# Fitting an antibody to an acidic surface of CutA

The divalent-cation tolerance protein CutA, here from a bacterium of the FCB group, presents a site where glutamates and aspartates lie among aromatic rings, aliphatic side chains and exposed backbone. A binder must cover the nonpolar surface while compensating polar groups for the water it displaces. Every structure and binding effect described here comes from computation, not experiment.

Target sequence: MSETGVHLVYSTTASEEEAAGIARVVVEERLAACANIIPTIRSIYRWQNKVEDDHEALLFLKTQSDCVPALISRIQTLHTYELPDIIALPLERGYQPYLDWVIDNTGSP

Starting antibody Fv: VH: QVQLVQSGAEVKKPGASVKVSCKASGYTIIKYYMHWVRQAPGQGLEWIGEFLPVLDLANYNEKFKSKATMTVDTSTNTAYMELSSLRSEDTAVYYCASTRKLFGPIEENYWGQGTLVTVSS VL: DIQMTQSPSSLSASVGDRVTITCSASSSVRSLYWYQQKPGKAPKLLIYDASKLMSGVPSRFSGSGSGTDYTFTISSLQPEDIATYYCQQYSSSTYTFGQGTKVEIK

Here is the predicted structure of the unmutated complex.
Amino acid sequence: MSETGVHLVYSTTASEEEAAGIARVVVEERLAACANIIPTIRSIYRWQNKVEDDHEALLFLKTQSDCVPALISRIQTLHTYELPDIIALPLERGYQPYLDWVIDNTGSP
Amino acid sequence: QVQLVQSGAEVKKPGASVKVSCKASGYTIIKYYMHWVRQAPGQGLEWIGEFLPVLDLANYNEKFKSKATMTVDTSTNTAYMELSSLRSEDTAVYYCASTRKLFGPIEENYWGQGTLVTVSS
Amino acid sequence: DIQMTQSPSSLSASVGDRVTITCSASSSVRSLYWYQQKPGKAPKLLIYDASKLMSGVPSRFSGSGSGTDYTFTISSLQPEDIATYYCQQYSSSTYTFGQGTKVEIK
């Protein structure tokens, strides 16, 4: 359970441009209040019994907890991967005026 | 079986425009980048741009921003590139290519057969 | 814009020879690709991300490098390897091809 009513949603994408494309859609639709993008991350993972070493972009989104199911669904439809990592993290604490801003800018106006 | 089939050769006069089509079969193009690449006779390859339909994301080579317009009709699974204000220097074979980076190390790269566009006075 | 310079522009070699093609960028690039194009055909991607072989590409093809300097190698040239080879860079949402290297059999 999120004590703040706010979640951080994490996903990786094939490129910064794809992360930005997803971010613009979900922010415009009020499914997230804002997005932060790390243009390049190094991803090391196991795939079919081999360790792979790739580059991706990282997308963070901030949203109210009630929007999380819809946000996950929307990211999945926009994502180019067949098995995208879309992970929601409840926030325990934060600077309350910022958290209030997140809630005010997500969901129905 | 994946296949990209391009429209036939075109002969145009300077100042005209042309629209090249690239029809995909064997897969749905919505989550794939469609690239356009040209090759003038006896010359190397030149990247024109890319378009990703699912995100309406377009990136153009600066040289072609005012020359080329890329579109996709997902209902017909067909990509288009329109070239305007044609000049003799635009005489080339134009290729479409479809790419997608799937989760994991797999990368898909499919090419059309090319479309010759000839611009002559 | 990043400029890509391939070297050599052409070469002739015997079957079984080791062939090396280089590609130099005017500044650091994010990703590097190697394509093969046979006369009258569309290009074929052989190597992505500098060193990773596409499925079905023979192991005699290899790539290496990072930053600005990249190398493509055919360890033992075969008659079917007669083609023009292109490097292609990706950085900042744009792609650029090198000028190409024509490979012929002596």

Residues are numbered sequentially along each chain. Each mutant is made from, and compared with, the best design so far, called the template.

## CDR-H2 and the target helices

What heavy-chain N59D is predicted to do to binding is leave it about as it is. The asparagine only grazes target E17, and the aspartate makes no steady contact. The position seems too peripheral for the added charge to matter, and the template stays.

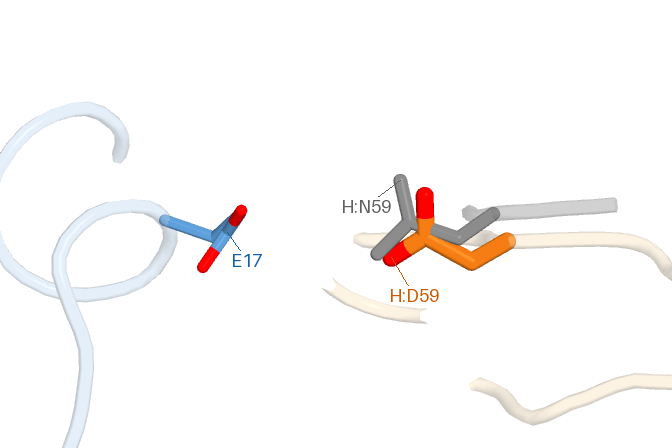
Heavy-chain N59D near target E17, with the old side chain in gray, the new one in orange and the target in blue. Throughout, dashed lines are the polar contacts of just the one model drawn; a bond that most other predictions lack is treated as absent in the text.

The expectation is that heavy-chain L55D with N59K greatly weakens binding. No reliable pose emerges, so the new contacts are unknown. In the template, heavy-chain L55 packs against target E18, G21, I22 and L78. Burying a carboxylate in this largely nonpolar patch, beside a glutamate, is probably costly, although the lysine may contribute.

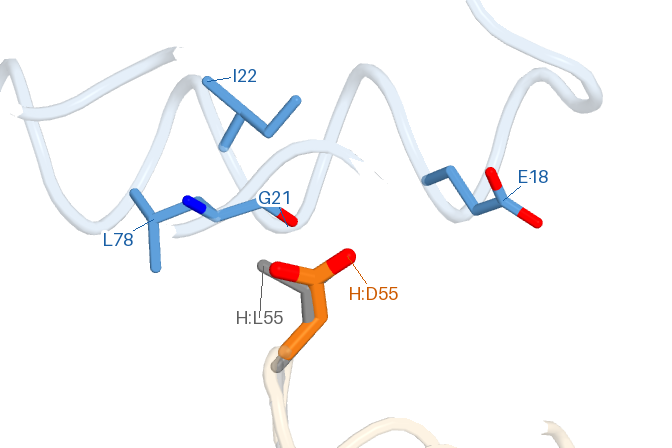
Heavy-chain L55D with target E18, G21, I22 and L78.

## The heavy-chain loops across the site

With heavy-chain L102Q installed, the antibody is predicted to be a better binder. In CDR-H3, the leucine simply rests against target E82. Glutamine keeps that packing and hydrogen-bonds to the E82 backbone, while heavy-chain I106 gains contact with target W47. An amide apparently suits this polar loop better than a hydrocarbon does. This mutant becomes the template.

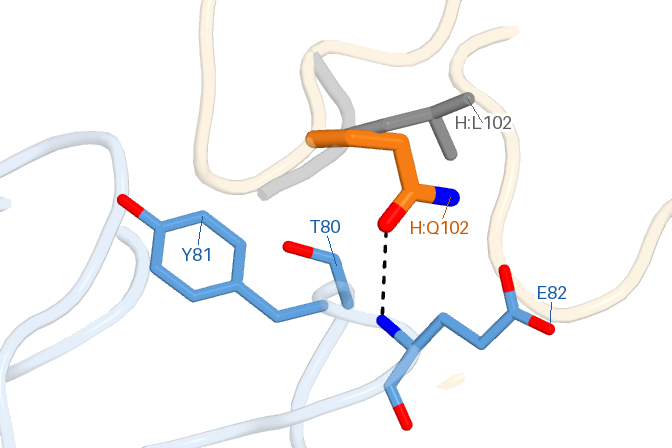
Heavy-chain L102Q with target T80, Y81 and E82.

The modelled effect of heavy-chain K31R with V54I is to weaken binding. The CDR-H1 lysine hydrogen-bonds to the backbone of target Q76, T77 and H79, at a helix end, and packs against H79 and T80. Arginine loses the Q76 bond and the packing, while isoleucine touches target L78 as valine does. The broad guanidinium may fit less well than a compact ammonium group, though neither substitution is tested alone.

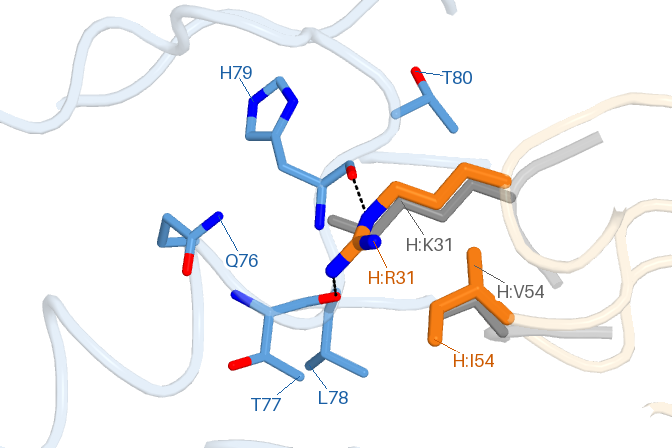
Heavy-chain K31R and V54I with target Q76 through T80.

Heavy-chain Y33E with P105K is expected to leave binding roughly unchanged. The glutamate gives up tyrosine's hydrogen bond and packing with target E18. The lysine retains proline's contact with target E52 but not W47, which heavy-chain Q102 now touches. Gains and losses may cancel, and the template stays.

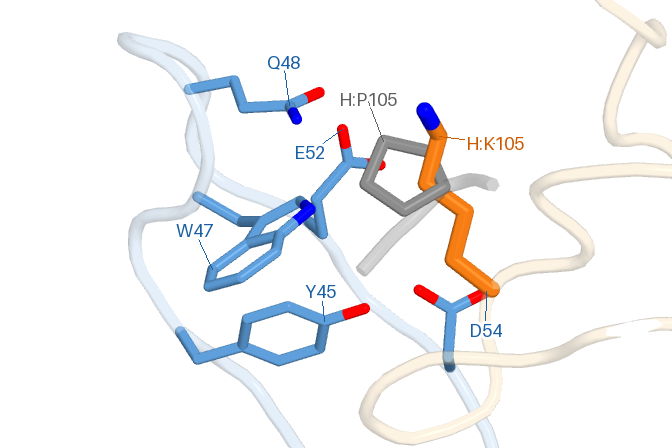
Heavy-chain P105K with target Y45, W47, E52 and D54.

Carrying heavy-chain L55P and L57K and light-chain R30W, the antibody is predicted to be a far poorer binder. No dependable pose is found. The substitutions remove leucines that cover the target helices, including heavy-chain L57 on target E17, and proline may also distort CDR-H2. The light-chain arginine makes only glancing contact, but its bulky replacement cannot be cleared of blame.

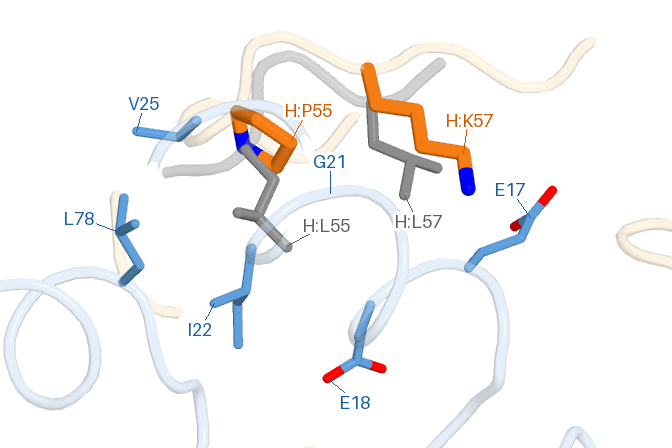
Heavy-chain L55P and L57K, laid onto the template's pose, with target E17, E18, G21, I22 and L78.

What heavy-chain Y33K does in the model is weaken binding. Tyrosine packs against target E18 and hydrogen-bonds to it, whereas lysine only brushes target S15 and E18. An opposite charge nearby evidently does not replace a well-placed ring and hydroxyl. The earlier Y33E may have been offset by its companion substitution.

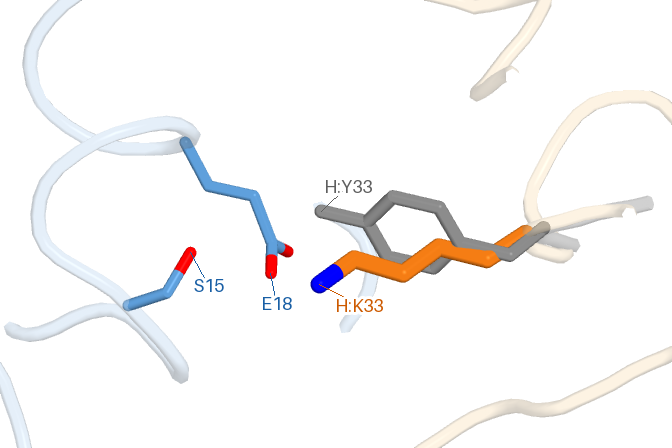
Heavy-chain Y33K with target S15 and E18.

The prediction is that heavy-chain K31T with light-chain K52I weakens binding. The short, neutral threonine loses lysine's bonds to the target backbone around H79, and isoleucine loses a salt bridge to target D54. Heavy-chain Q102 also releases the backbone of target E82. Either lysine could account for the decline.

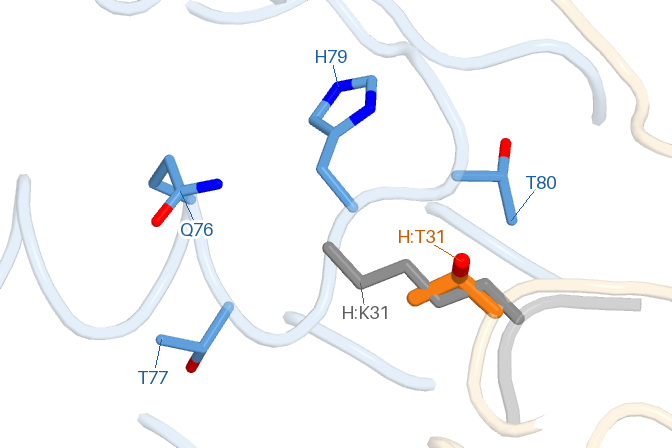
Heavy-chain K31T with target Q76, T77, H79 and T80.

## CDR-H3 and the aromatic patch

With heavy-chain V54G, G104A and P105L installed, the computed result is an inferior binder. Glycine surrenders most of valine's contact with target L78. Alanine keeps the backbone bond to target Y45 and adds packing on D54, while leucine extends proline's contacts to Y45. These gains may not repay the losses around CDR-H2.

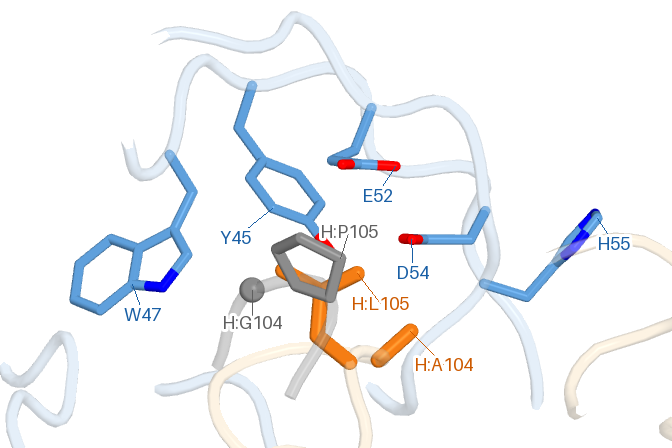
Heavy-chain P105L and G104A with target Y45, W47, E52 and D54.

The predicted effect of heavy-chain K101L with Q102Y is weaker binding. Leucine packs against target Y81, tyrosine covers W47, E82 and L83, and new backbone-to-backbone bonds form. However, heavy-chain R100 loses its bond to target T80, and heavy-chain K31 its bond to T77. The contacts do not clearly explain the result, though losing a positive charge may matter.

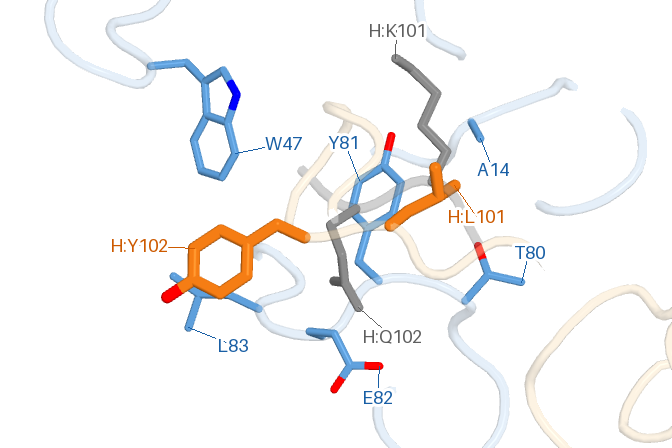
Heavy-chain Q102Y and K101L with target W47, Y81, E82 and L83, the old binder laid onto the new pose.

Heavy-chain P105R with light-chain R30Q is expected to strengthen binding. The new arginine keeps proline's packing on target W47 and E52, reaches Y45, and forms a salt bridge with E52, which lysine here did not. The light-chain glutamine trades glancing contacts for no steady ones. Arginine's fit to both rings and acid is the likelier cause, though it is not isolated. Both substitutions enter the template.

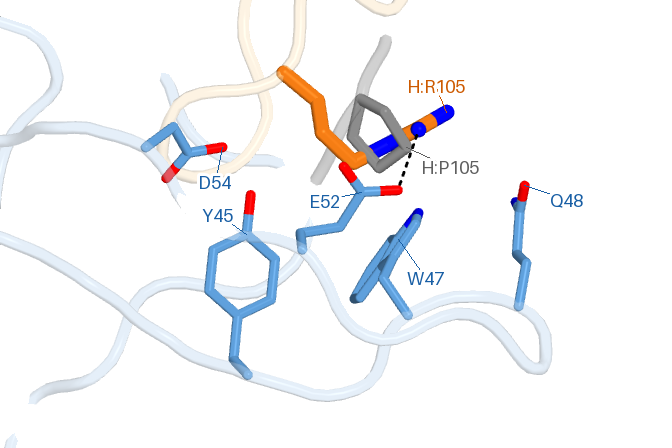
Heavy-chain P105R with target Y45, W47, E52 and D54.

With heavy-chain G104D and light-chain D49N, the antibody is predicted to bind far less well. The glycine's backbone bonds to target Y45 and D54 disappear, and the new carboxylate sits against D54. Repulsion and a disturbed loop are plausible causes. The light-chain change removes only a faint contact with that same target aspartate.

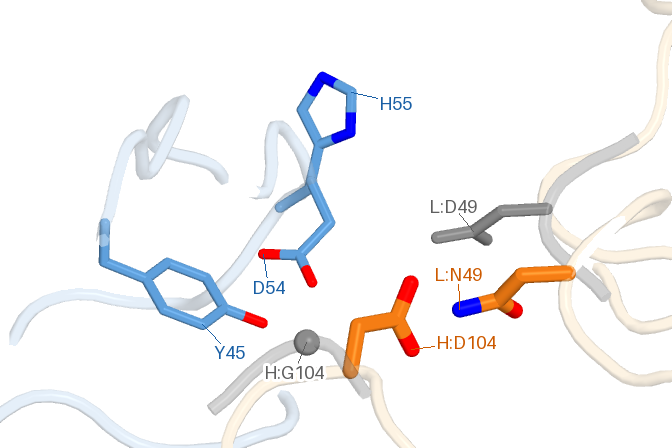
Heavy-chain G104D and light-chain D49N with target Y45, D54 and H55.

## Both chains around the helices and strands

What heavy-chain Y32H and L52I with light-chain S31R are predicted to do is strengthen binding. Heavy-chain position 32 makes no steady contact before or after, and isoleucine keeps target E18 but loses T80. The arginine, unlike serine, reaches the target, hydrogen-bonding to T40 and packing on H55. Heavy-chain Y33 also gains target S15 and T80. Credit cannot be divided, and all three substitutions enter the template.

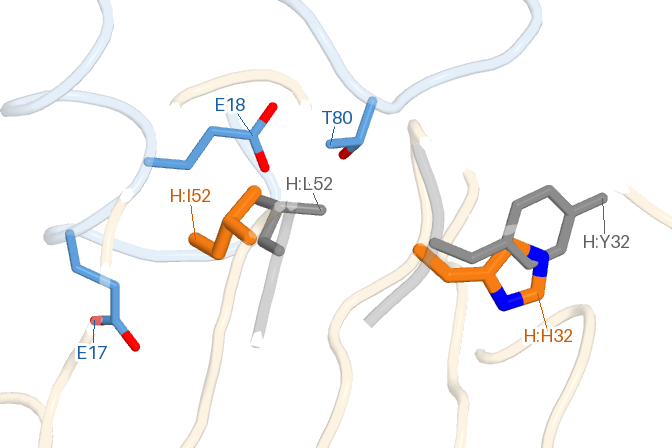
Heavy-chain L52I and Y32H with target E17, E18 and T80.

The expectation is that heavy-chain L55Y weakens binding. Tyrosine retains leucine's contacts and adds a bond to the backbone of target L78. Yet heavy-chain Y33 loses its packing on target E18 and T80, and heavy-chain L57 leaves target E17. The larger ring seems to fit at its neighbors' expense.

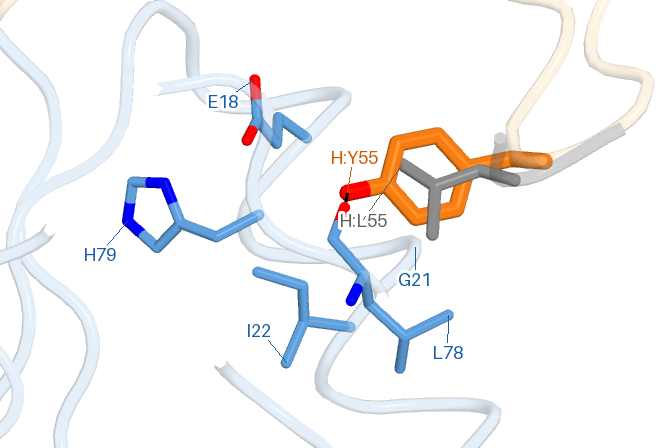
Heavy-chain L55Y with target E18, G21, I22 and L78.

With heavy-chain L55Y and light-chain R31G together, the model gives an inferior binder. The same heavy-chain Y33 packing is lost, and glycine abandons target T40 and H55. Because the tyrosine is unfavorable alone, this mutant does not establish the arginine's worth.

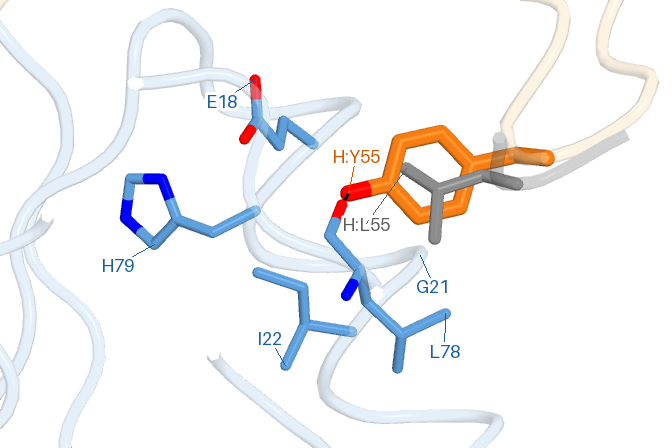
Heavy-chain L55Y, in the double mutant, with target E18, G21, I22 and L78.

The computed effect of heavy-chain K31F with R100N is to weaken binding. Phenylalanine still packs on target T80 but cannot make lysine's bonds to the backbone of Q76 and H79. Asparagine loses arginine's bond to the T80 backbone and its salt bridge with target E82. This loop appears to favor long, positively charged donors.

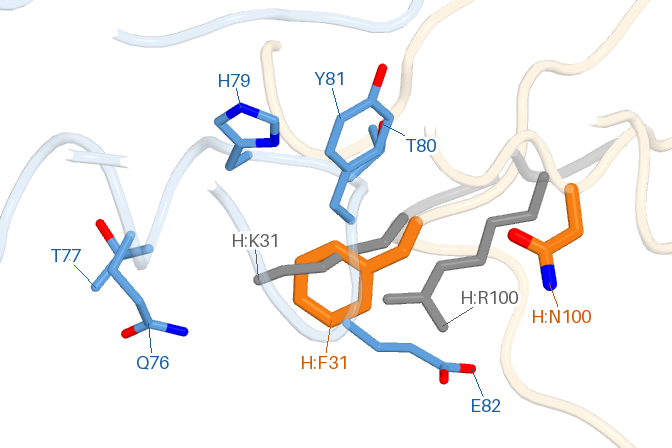
Heavy-chain K31F and R100N with target Q76, H79, T80 and E82.

Heavy-chain I52N and F103H with light-chain D49K are expected to weaken binding sharply. Asparagine loosens the packing on target E18. Histidine gains a bond to target E56 but loses phenylalanine's contacts with W47 and D85. Lysine forms salt bridges with target E52 and D54 but forfeits aspartate's bonds to H55. The new polar pairs apparently cannot repay the lost fit.

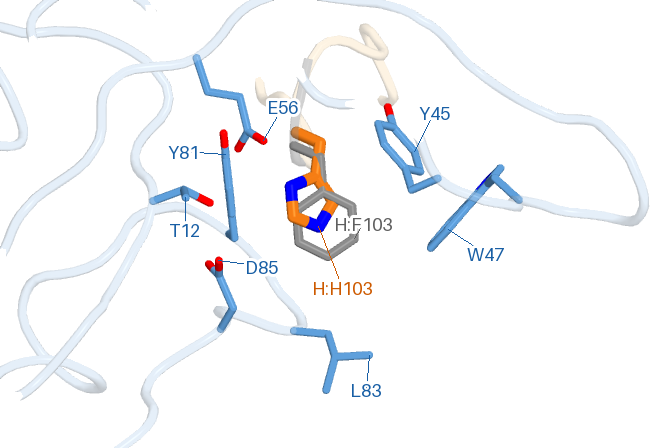
Heavy-chain F103H with target Y45, W47, E56, Y81 and D85.

## The assembled interface

The best design carries heavy-chain Y32H, L52I, L102Q and P105R, and light-chain R30Q and S31R. It has a confidently modelled interface and is predicted to bind far better than the starting antibody.

Final sequence: VH: QVQLVQSGAEVKKPGASVKVSCKASGYTIIKHYMHWVRQAPGQGLEWIGEFIPVLDLANYNEKFKSKATMTVDTSTNTAYMELSSLRSEDTAVYYCASTRKQFGRIEENYWGQGTLVTVSS VL: DIQMTQSPSSLSASVGDRVTITCSASSSVQRLYWYQQKPGKAPKLLIYDASKLMSGVPSRFSGSGSGTDYTFTISSLQPEDIATYYCQQYSSSTYTFGQGTKVEIK

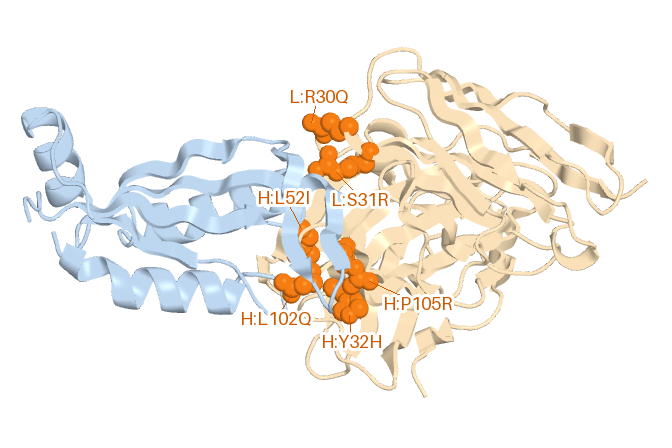
The final complex, with the target in pale blue, the binder in pale orange and the changed side chains as orange spheres.

Over the target helices, the predictions favor moderately sized aliphatic side chains, especially leucine at heavy-chain 55, with tyrosine at heavy-chain 33 against target E18. The target backbone from Q76 to L83 calls for long hydrogen-bond donors, supplied by heavy-chain K31, R100 and Q102. Around target Y45 and W47, the favored heavy-chain arrangement is phenylalanine at 103, glycine at 104 and an arginine at 105 that reaches target E52. Light-chain R31, D49 and K52 add polar contacts around target T40, D54 and H55, though their separate contributions are uncertain.

The predictions argue against an acid beside target D54, and against charge, proline or a bulky ring at heavy-chain 55. Even on this acidic surface, they favor positive charge mainly where it reaches a partner without sacrificing existing packing or hydrogen bonds.